# Nanobody designs against a DUF4160 domain-containing protein

The target is a DUF4160 domain-containing protein from Longimicrobium sp.

Target sequence: MPVIIREGSWRIWIHTDDHGRPHVHVYRRGARAKILLPTAGAPAGVLSRRAMTDRDAVAAVALVEVYAEELMSAWRRIHGLSETD

Starting nanobody (numbered sequentially along the chain): QVQLQESGGGLVQAGGSLRLSCAASGRTSDLNVVGWFRQAPGKEREFVAAIIFIIDKTKYVDSVKGRFTISRDNSKNTVYLEMNSLKPEDTAVYYCGADDYYSGGFYRPERYDYWGQGTQVTVSS

Modelled complex:
Amino acid sequence: MPVIIREGSWRIWIHTDDHGRPHVHVYRRGARAKILLPTAGAPAGVLSRRAMTDRDAVAAVALVEVYAEELMSAWRRIHGLSETD
Amino acid sequence: QVQLQESGGGLVQAGGSLRLSCAASGRTSDLNVVGWFRQAPGKEREFVAAIIFIIDKTKYVDSVKGRFTISRDNSKNTVYLEMNSLKPEDTAVYYCGADDYYSGGFYRPERYDYWGQGTQVTVSS
């Protein structure tokens, strides 16, 4: 079951069919982004975005980092059960 | 440019409290994050707490949760770190850092462009 973070107008979820480097999908008022989860070697970063201002992209990265432990735990749980690993 | 100055450090017995201040001056309207870091002798500067202005969130390292509170003065460019229930392990030089182009990594000292000179906190047994 994907984890959904609800923070004001922001929504964060994990797609079950995604793979590769851990990342999440962030939504706000029709804008959306794919954001890499942070690792020991690198902070979170924008993979792609649609209809999202620079300011909102900065906020999205910050939110992902604030919730990073929860999101990474959920990523592992969701994709650790997947045959597409 | 932004200049930062810490104050409020000192010597305190274990269980005591201190409030640190980080006063910012210069072009401060664009700051996205202010963080507190600390450095004990022979160790690397480590994350303590951050206030991330763009999302109005605070974050703490686990060892200080429930004991430390980061906050800001709405009318001033000052960020505070209120430290309660201090332990000898909290002994360090405390630095505030700030960044105006936050691109991730509020817990990473290398992501901060502006730094204060530090204030010593010493917690005795």
């Amino acid at each position: 079951m994907p984890v959904i973070i609800r923070e004001g107008s922001w929504r964060i979820w994990i797609h079950t069919d995604d793979h590769g480097r851990p990342h999440v999908h962030v939504y706000r008022r029709g804008a959306r982004a794919k954001i890499l989860l942070p690792t020991a070697g690198a902070p979170a970063g924008v993979l792609s975005r649609r209809a999202m201002t620079d300011r909102d992209a900065v906020a999205a990265v910050a939110l992902v980092e604030v919730y990073a432990e929860e999101l990474m735990s959920a990523w592992r749980r969701i994709h650790g059960l997947s045959e597409t690993d | 440019q932004v200049q930062l100055q810490e104050s409020g450090g000192g010597l305190v017995q274990a269980g005591g409290s201190l409030r640190l201040s980080c006063a910012a001056s210069g072009r401060t309207s664009d700051l996205n994050v202010v963080g507190w870091f600390r450095q004990a002798p022979g160790k690397e500067r480590e994350f303590v707490a951050a206030i991330i202005f763009i999302i109005d969130k605070t974050k703490y390292v686990d060892s200080v949760k429930g004991r430390f509170t980061i906050s800001r003065d709405n009318s001033k460019n000052t960020v505070y770190l209120e430290m309660n229930s201090l332990k000898p392990e909290d002994t360090a030089v405390y630095y505030c850092g700030a960044d105006d182009y936050y691109s991730g990594g509020f817990y990473r000292p290398e992501r901060y462009d502006y730094w204060g000179q530090g204030t010593q906190v010493t917690v005795s047994s």

All structures here were computed rather than measured, so every effect on binding should be read as a prediction.

## Design 1: Arg108Thr

Replacing the nanobody's CDR3 residue Arg108 with threonine left predicted affinity about the same. The arginine had hydrogen-bonded to the backbone of target loop residues Thr39 and Ala40 and rested against Ala42. The shorter threonine kept no steady contact, which suggested that those interactions contributed little net benefit. The starting sequence remained the template, the best design so far.

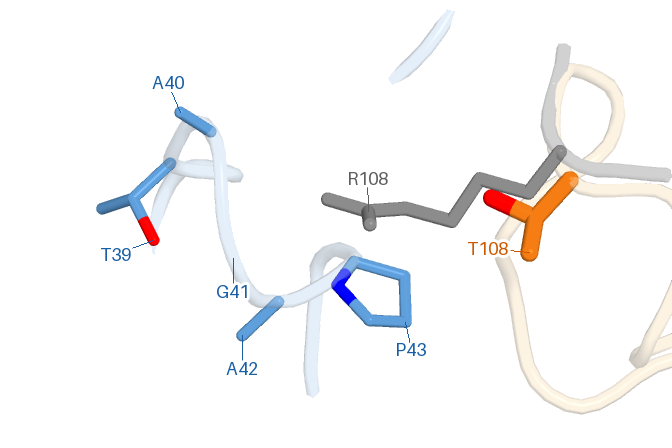
Arg108Thr beside target residues Thr39 to Pro43, with the old side chain in gray, the new one in orange and the target in blue. These views use one predicted model apiece and draw its polar contacts as dashes; the description keeps to bonds found in a majority of the models.

## Design 2: Ile54Arg

With Ile54Arg in CDR2, predicted affinity decreased. Both side chains lay against target Arg55, Val58 and Ala59, but the arginine brought a positive charge close to that of Arg55. Repulsion, on a patch otherwise suited to a hydrophobic side chain, was a likely cause. Nanobody Phe106 also lost its contact with target Val66. Ile54 stayed.

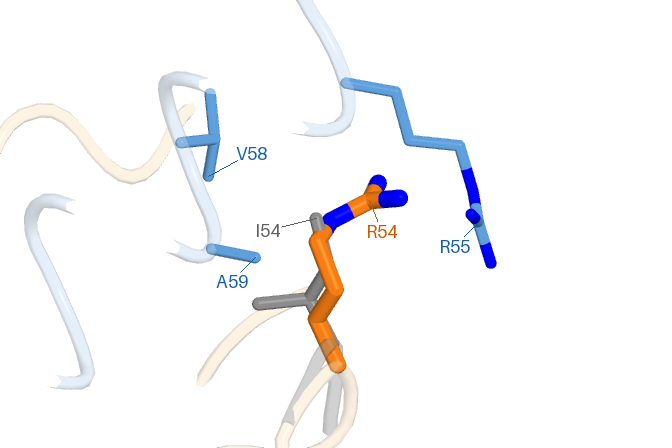
Ile54Arg with target Arg55, Val58 and Ala59.

## Design 3: Gly104Ser

Gly104Ser, in CDR3, came out level with the template in the prediction. Glycine had only grazed target Pro43, Val61 and Glu65, whereas serine settled against Pro43 and Glu65. Meanwhile, nanobody Tyr102 lost contact with target Val58, so the gain and loss may have cancelled. The replacement was not kept.

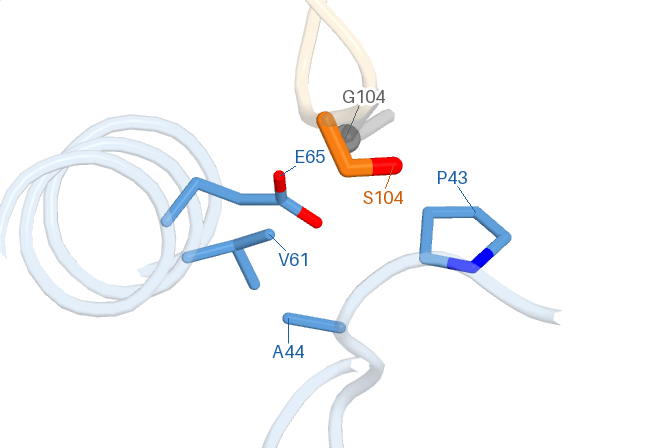
Gly104Ser among target Pro43, Ala44, Val61 and Glu65.

## Design 4: Lys57Ile

The CDR2 replacement Lys57Ile came out behind in the prediction. Lysine had formed a salt bridge with Glu7, on a target strand. Isoleucine still touched Glu7 and added contact with target Val66, but could not pair with the negative charge. The extra hydrophobic contact apparently did not make up for the salt bridge, and the template kept Lys57.

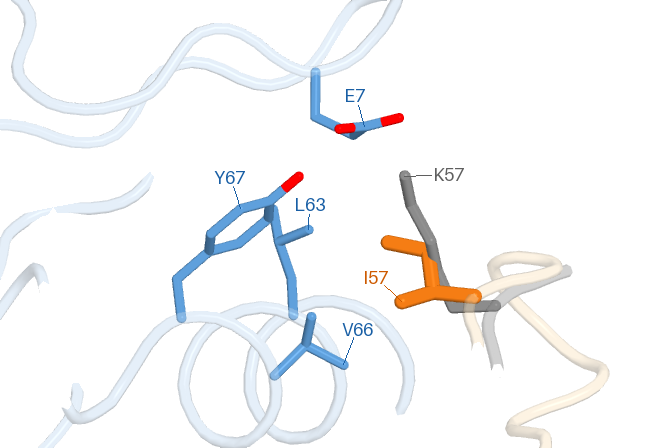
Lys57Ile near target Glu7, Leu63, Val66 and Tyr67.

## Design 5: Gly105Ser

Predicted affinity decreased when CDR3 Gly105 became serine. The glycine backbone had hydrogen-bonded to Glu65 on the target helix. Serine lost that bond and only brushed Pro43 and Glu65, although nanobody Lys57 and Lys59 gained contact with target Val66. Even a small side chain may have kept the backbone from approaching closely enough. Gly105 was retained.

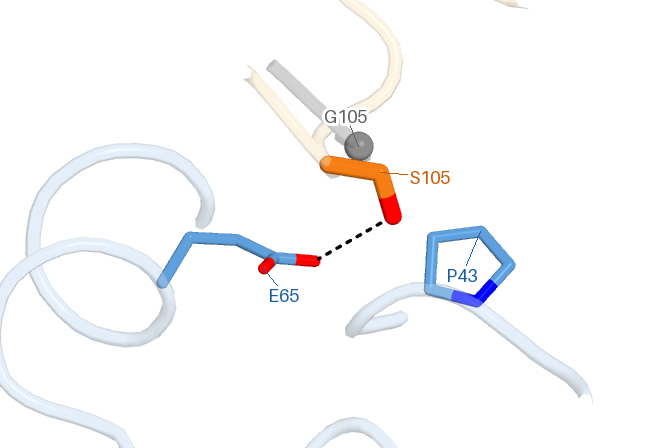
Gly105Ser next to target Pro43 and Glu65.

## Design 6: Ile55Val

Shortening CDR2 Ile55 to valine made little difference to predicted affinity. Valine, also hydrophobic and beta-branched, covered the same target helix residues: Ala59, Ala62 and Leu63. Target Val66 gained contact with nanobody Lys57 and Lys59 and lost it with Phe106. The template was unchanged.

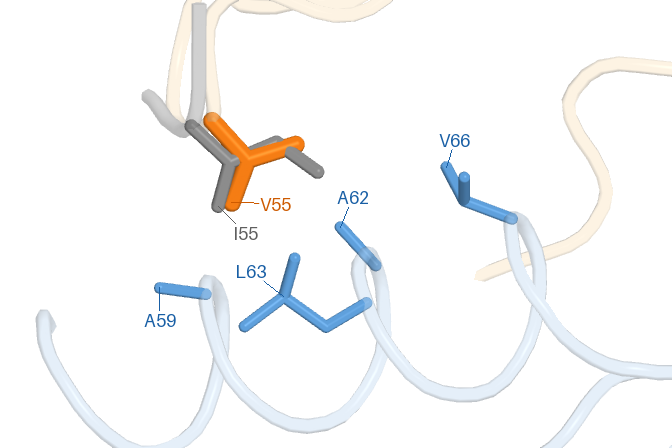
Ile55Val facing target Ala59, Ala62, Leu63 and Val66.

## Design 7: Ile55Leu and Arg108Ser

Together, Ile55Leu in CDR2 and Arg108Ser in CDR3 caused a large decrease in predicted affinity. The model could not place this nanobody reliably, so nothing could be said about what succeeded the isoleucine's helix contacts or the arginine's loop hydrogen bonds. Leucine branches farther from the backbone and may have fitted poorly, but neither replacement was tested alone, and neither could be singled out. Both were dropped.

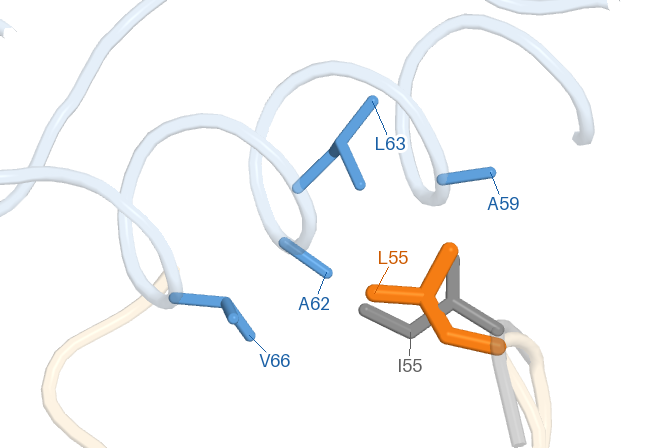
Ile55Leu with target Ala59, Ala62, Leu63 and Val66.

## Design 8: Lys57Ile and Asp100Gly

Pairing Lys57Ile with the CDR3 replacement Asp100Gly gave roughly the template's predicted affinity. Ile57 again gave up the salt bridge while touching target Glu7 and Val66. Since Lys57Ile alone had fallen behind, Asp100Gly appeared to offset its cost. The contacts did not explain how, as neither residue at position 100 steadily touched the target. The pair was not carried forward.

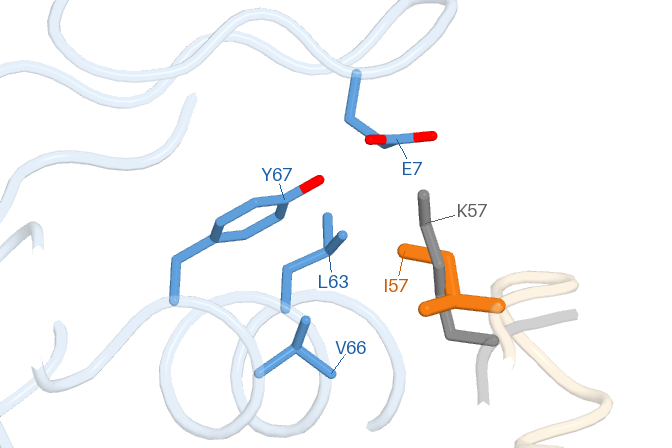
Lys57Ile beside target Glu7, Leu63, Val66 and Tyr67.

## Design 9: Asn32Tyr

In CDR1, Asn32Tyr finished about even with the template in the prediction. Asparagine had scarcely reached target Val58, and the larger tyrosine packed against it. An aromatic ring suits a hydrophobic neighbor, but this added contact seemed to be worth little. Asn32 remained.

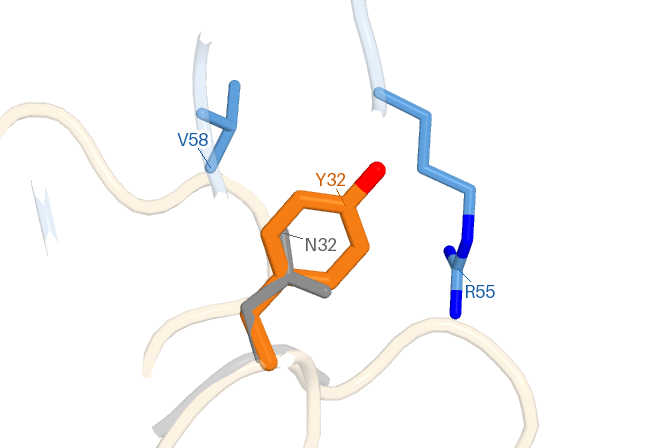
Asn32Tyr near target Arg55 and Val58.

## Design 10: Gly105His

Gly105His came out far behind in the prediction. Where glycine had made its backbone hydrogen bond to target Glu65, the histidine design had no dependable binding pose. Taken with the serine result, this suggested too little room for a side chain at this point in CDR3. The template kept glycine.

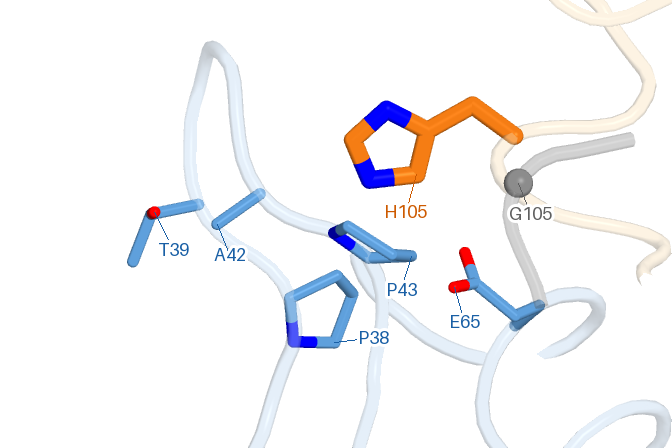
Gly105His with target Pro38, Thr39, Ala42, Pro43 and Glu65.

## Design 11: Tyr107Trp

Predicted affinity increased with Tyr107Trp in CDR3. Tyrosine had made only glancing contact with target Pro38, Thr39, Ala42, Pro43 and Glu65. Tryptophan packed against both prolines and Glu65, and hydrogen-bonded to the Ala40 backbone. Its broader ring system probably filled the space between the target's loop and helix better, with the prolines offering good surfaces for an aromatic face. Nanobody Arg108 shifted a backbone hydrogen bond from target Ala40 to Gly41. This design became the template.

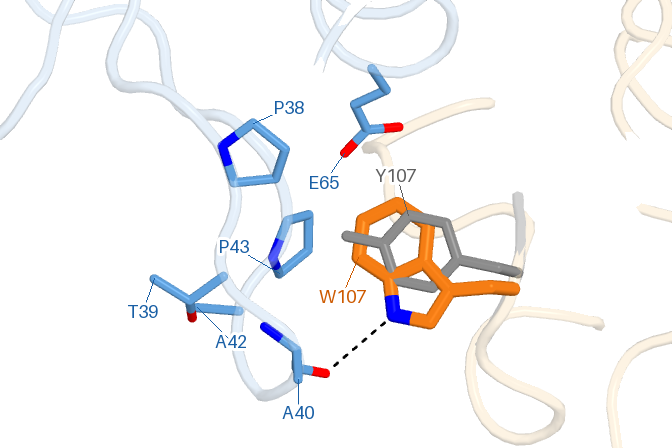
Tyr107Trp among target Pro38, Thr39, Ala40, Ala42, Pro43 and Glu65.

## Design 12: Asn32His and Lys59Met

The combination of Asn32His in CDR1 and Lys59Met in CDR2 came out ahead of the Trp107 template in the prediction. Histidine, like asparagine, hardly touched target Val58. Methionine exchanged the lysine's hydrogen bond to the target Val66 backbone for packing against that residue, a reasonable match for a flexible nonpolar side chain. Nanobody Ile54 also traded target Ala59 for Ala62, and Tyr101 gained contact with target Val58. Better coverage of the hydrophobic helix face may have helped, though the credit could not be divided between the replacements. Both entered the template.

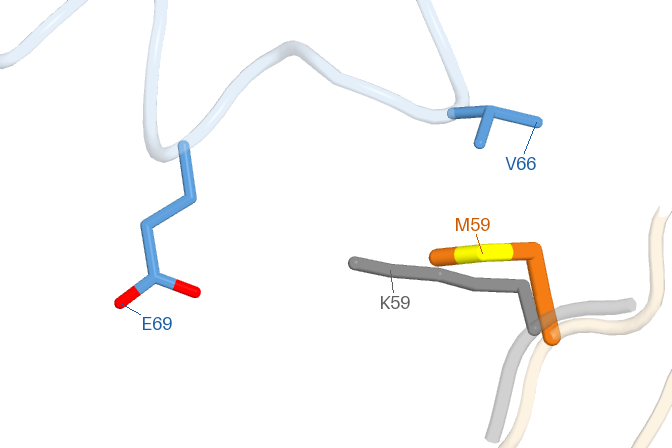
Lys59Met beside target Val66 and Glu69.

## Design 13: Ile55Val

On the updated template, Ile55Val again left predicted affinity essentially unchanged. Valine preserved the isoleucine's contacts with target Ala59, Ala62 and Leu63, supporting the view that either beta-branched residue suited this patch. Ile55 stayed.

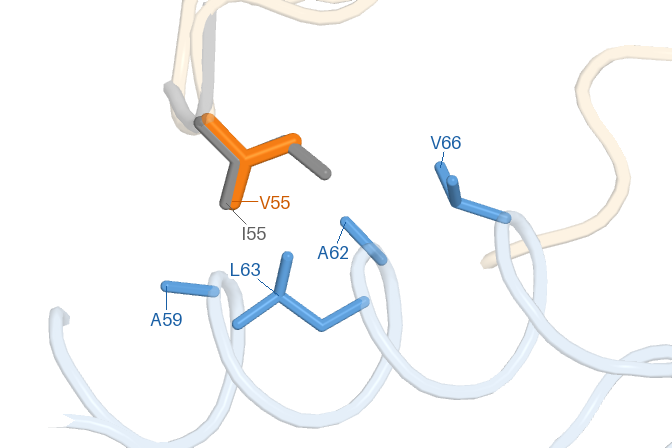
Ile55Val against target Ala59, Ala62, Leu63 and Val66.

## Design 14: Phe106Tyr

Phe106Tyr, in CDR3, came out neither ahead nor behind in the prediction. Both rings lay against target Glu65, and the added hydroxyl found no hydrogen-bond partner on the target. Nanobody Lys57 lost its packing against target Glu7, with little apparent consequence. Phe106 was kept.

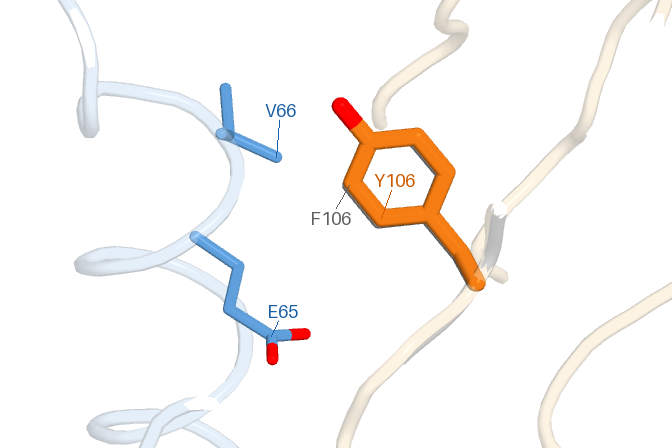
Phe106Tyr next to target Glu65 and Val66.

## Design 15: Gly105Arg

With Gly105Arg, predicted affinity decreased sharply, and no trustworthy pose emerged. Arginine could in principle have paired with target Glu65, but the existing hydrogen bond came from the glycine's backbone. As with serine and histidine, the likely problem was a side chain where CDR3 needed to lie close to the helix. Gly105 stayed.

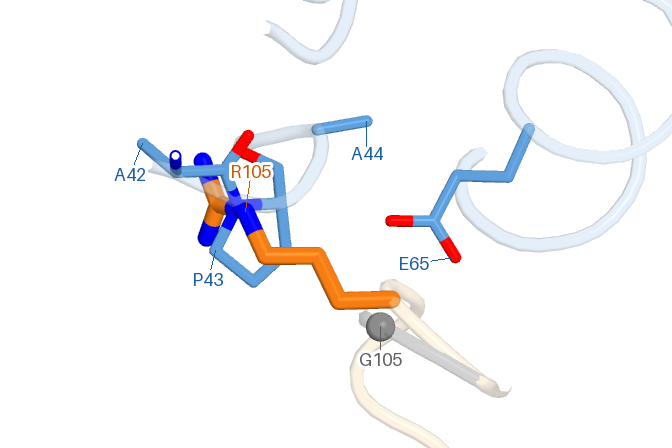
Gly105Arg laid onto the earlier design's pose, with target Ala42, Pro43, Ala44 and Glu65.

## Design 16: Arg108Leu

Replacing CDR3 Arg108 with leucine increased predicted affinity. Arginine had hydrogen-bonded to the backbone of target Gly41, whereas leucine packed against that residue. Neighboring Trp107 regained its hydrogen bond to the target Ala40 backbone, which had lapsed in the template's model, while Lys57 lost packing against target Glu7. Leucine may have covered the loop without the cost of shielding a charge from water, and helped seat the tryptophan. Threonine, tried on the starting sequence, had made no steady contact and brought no gain. Leu108 joined the template.

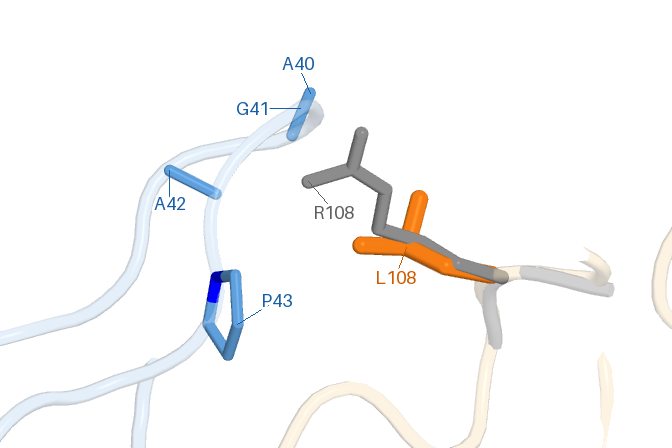
Arg108Leu beside target Ala40, Gly41, Ala42 and Pro43.

## Design 17: Phe106Trp

Phe106Trp came out behind the Leu108 template in the prediction. Tryptophan rested against target Glu65 just as phenylalanine had, so the contacts did not account for the decrease. Since tyrosine had been tolerated, the wider fused ring may have been harder to accommodate. The replacement was dropped.

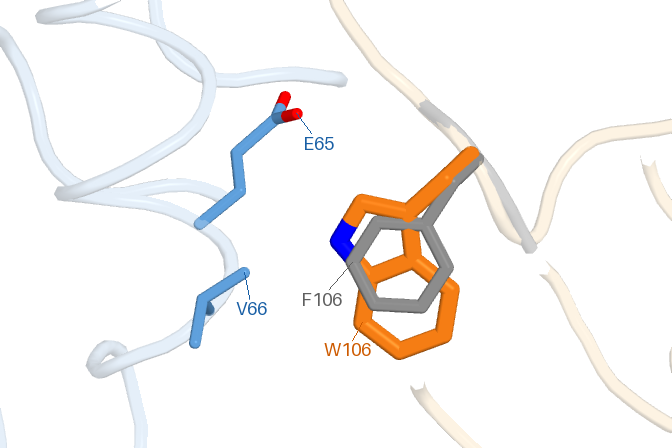
Phe106Trp with target Glu65 and Val66.

## The final design and the target's preferences

Design 16 was the best overall, carrying Asn32His, Lys59Met, Tyr107Trp and Arg108Leu. It came out far ahead of the starting nanobody in the prediction, with a confidently modeled interface.

Final sequence: QVQLQESGGGLVQAGGSLRLSCAASGRTSDLHVVGWFRQAPGKEREFVAAIIFIIDKTMYVDSVKGRFTISRDNSKNTVYLEMNSLKPEDTAVYYCGADDYYSGGFWLPERYDYWGQGTQVTVSS

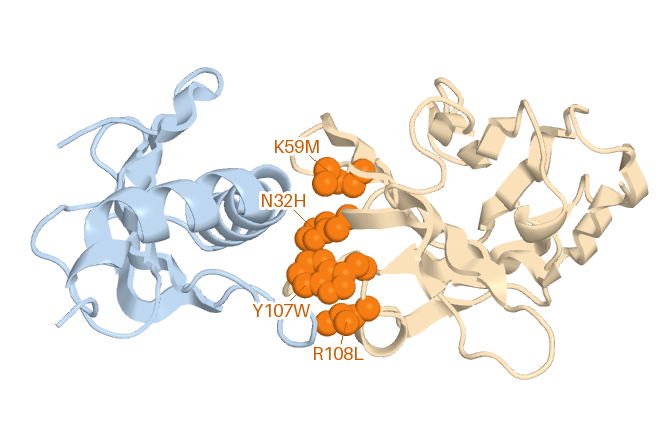
The final complex, with the target in pale blue, the nanobody in pale orange and the side chains that differ from the start as orange spheres.

The predictions favored hydrophobic coverage of the target helix from Val58 to Val66. Nanobody Ile54 and Tyr102 covered Val58 and Ala62, Tyr101 added contact with Val58, and Met59 met Val66, although Met59 was only tested together with His32. Position 55, facing Ala59, Ala62 and Leu63, accepted isoleucine or valine.

Polar anchors accompanied this packing. Lysine was preferred at nanobody position 57, where it formed a salt bridge with target Glu7 and, in the final model, a hydrogen bond to Tyr67. Target Glu65 took hydrogen bonds from Tyr102 and the Gly105 backbone, with phenylalanine or tyrosine at 106 lying against it. At the target's Pro38 to Pro43 loop, the predictions favored tryptophan at 107 and leucine at 108.

They argued against replacing Gly105, especially with a bulky residue, and against tryptophan at 106, removing the Lys57 charge without compensation, and combining Leu55 with Ser108. A positive charge at position 54, close to target Arg55, was also disfavored.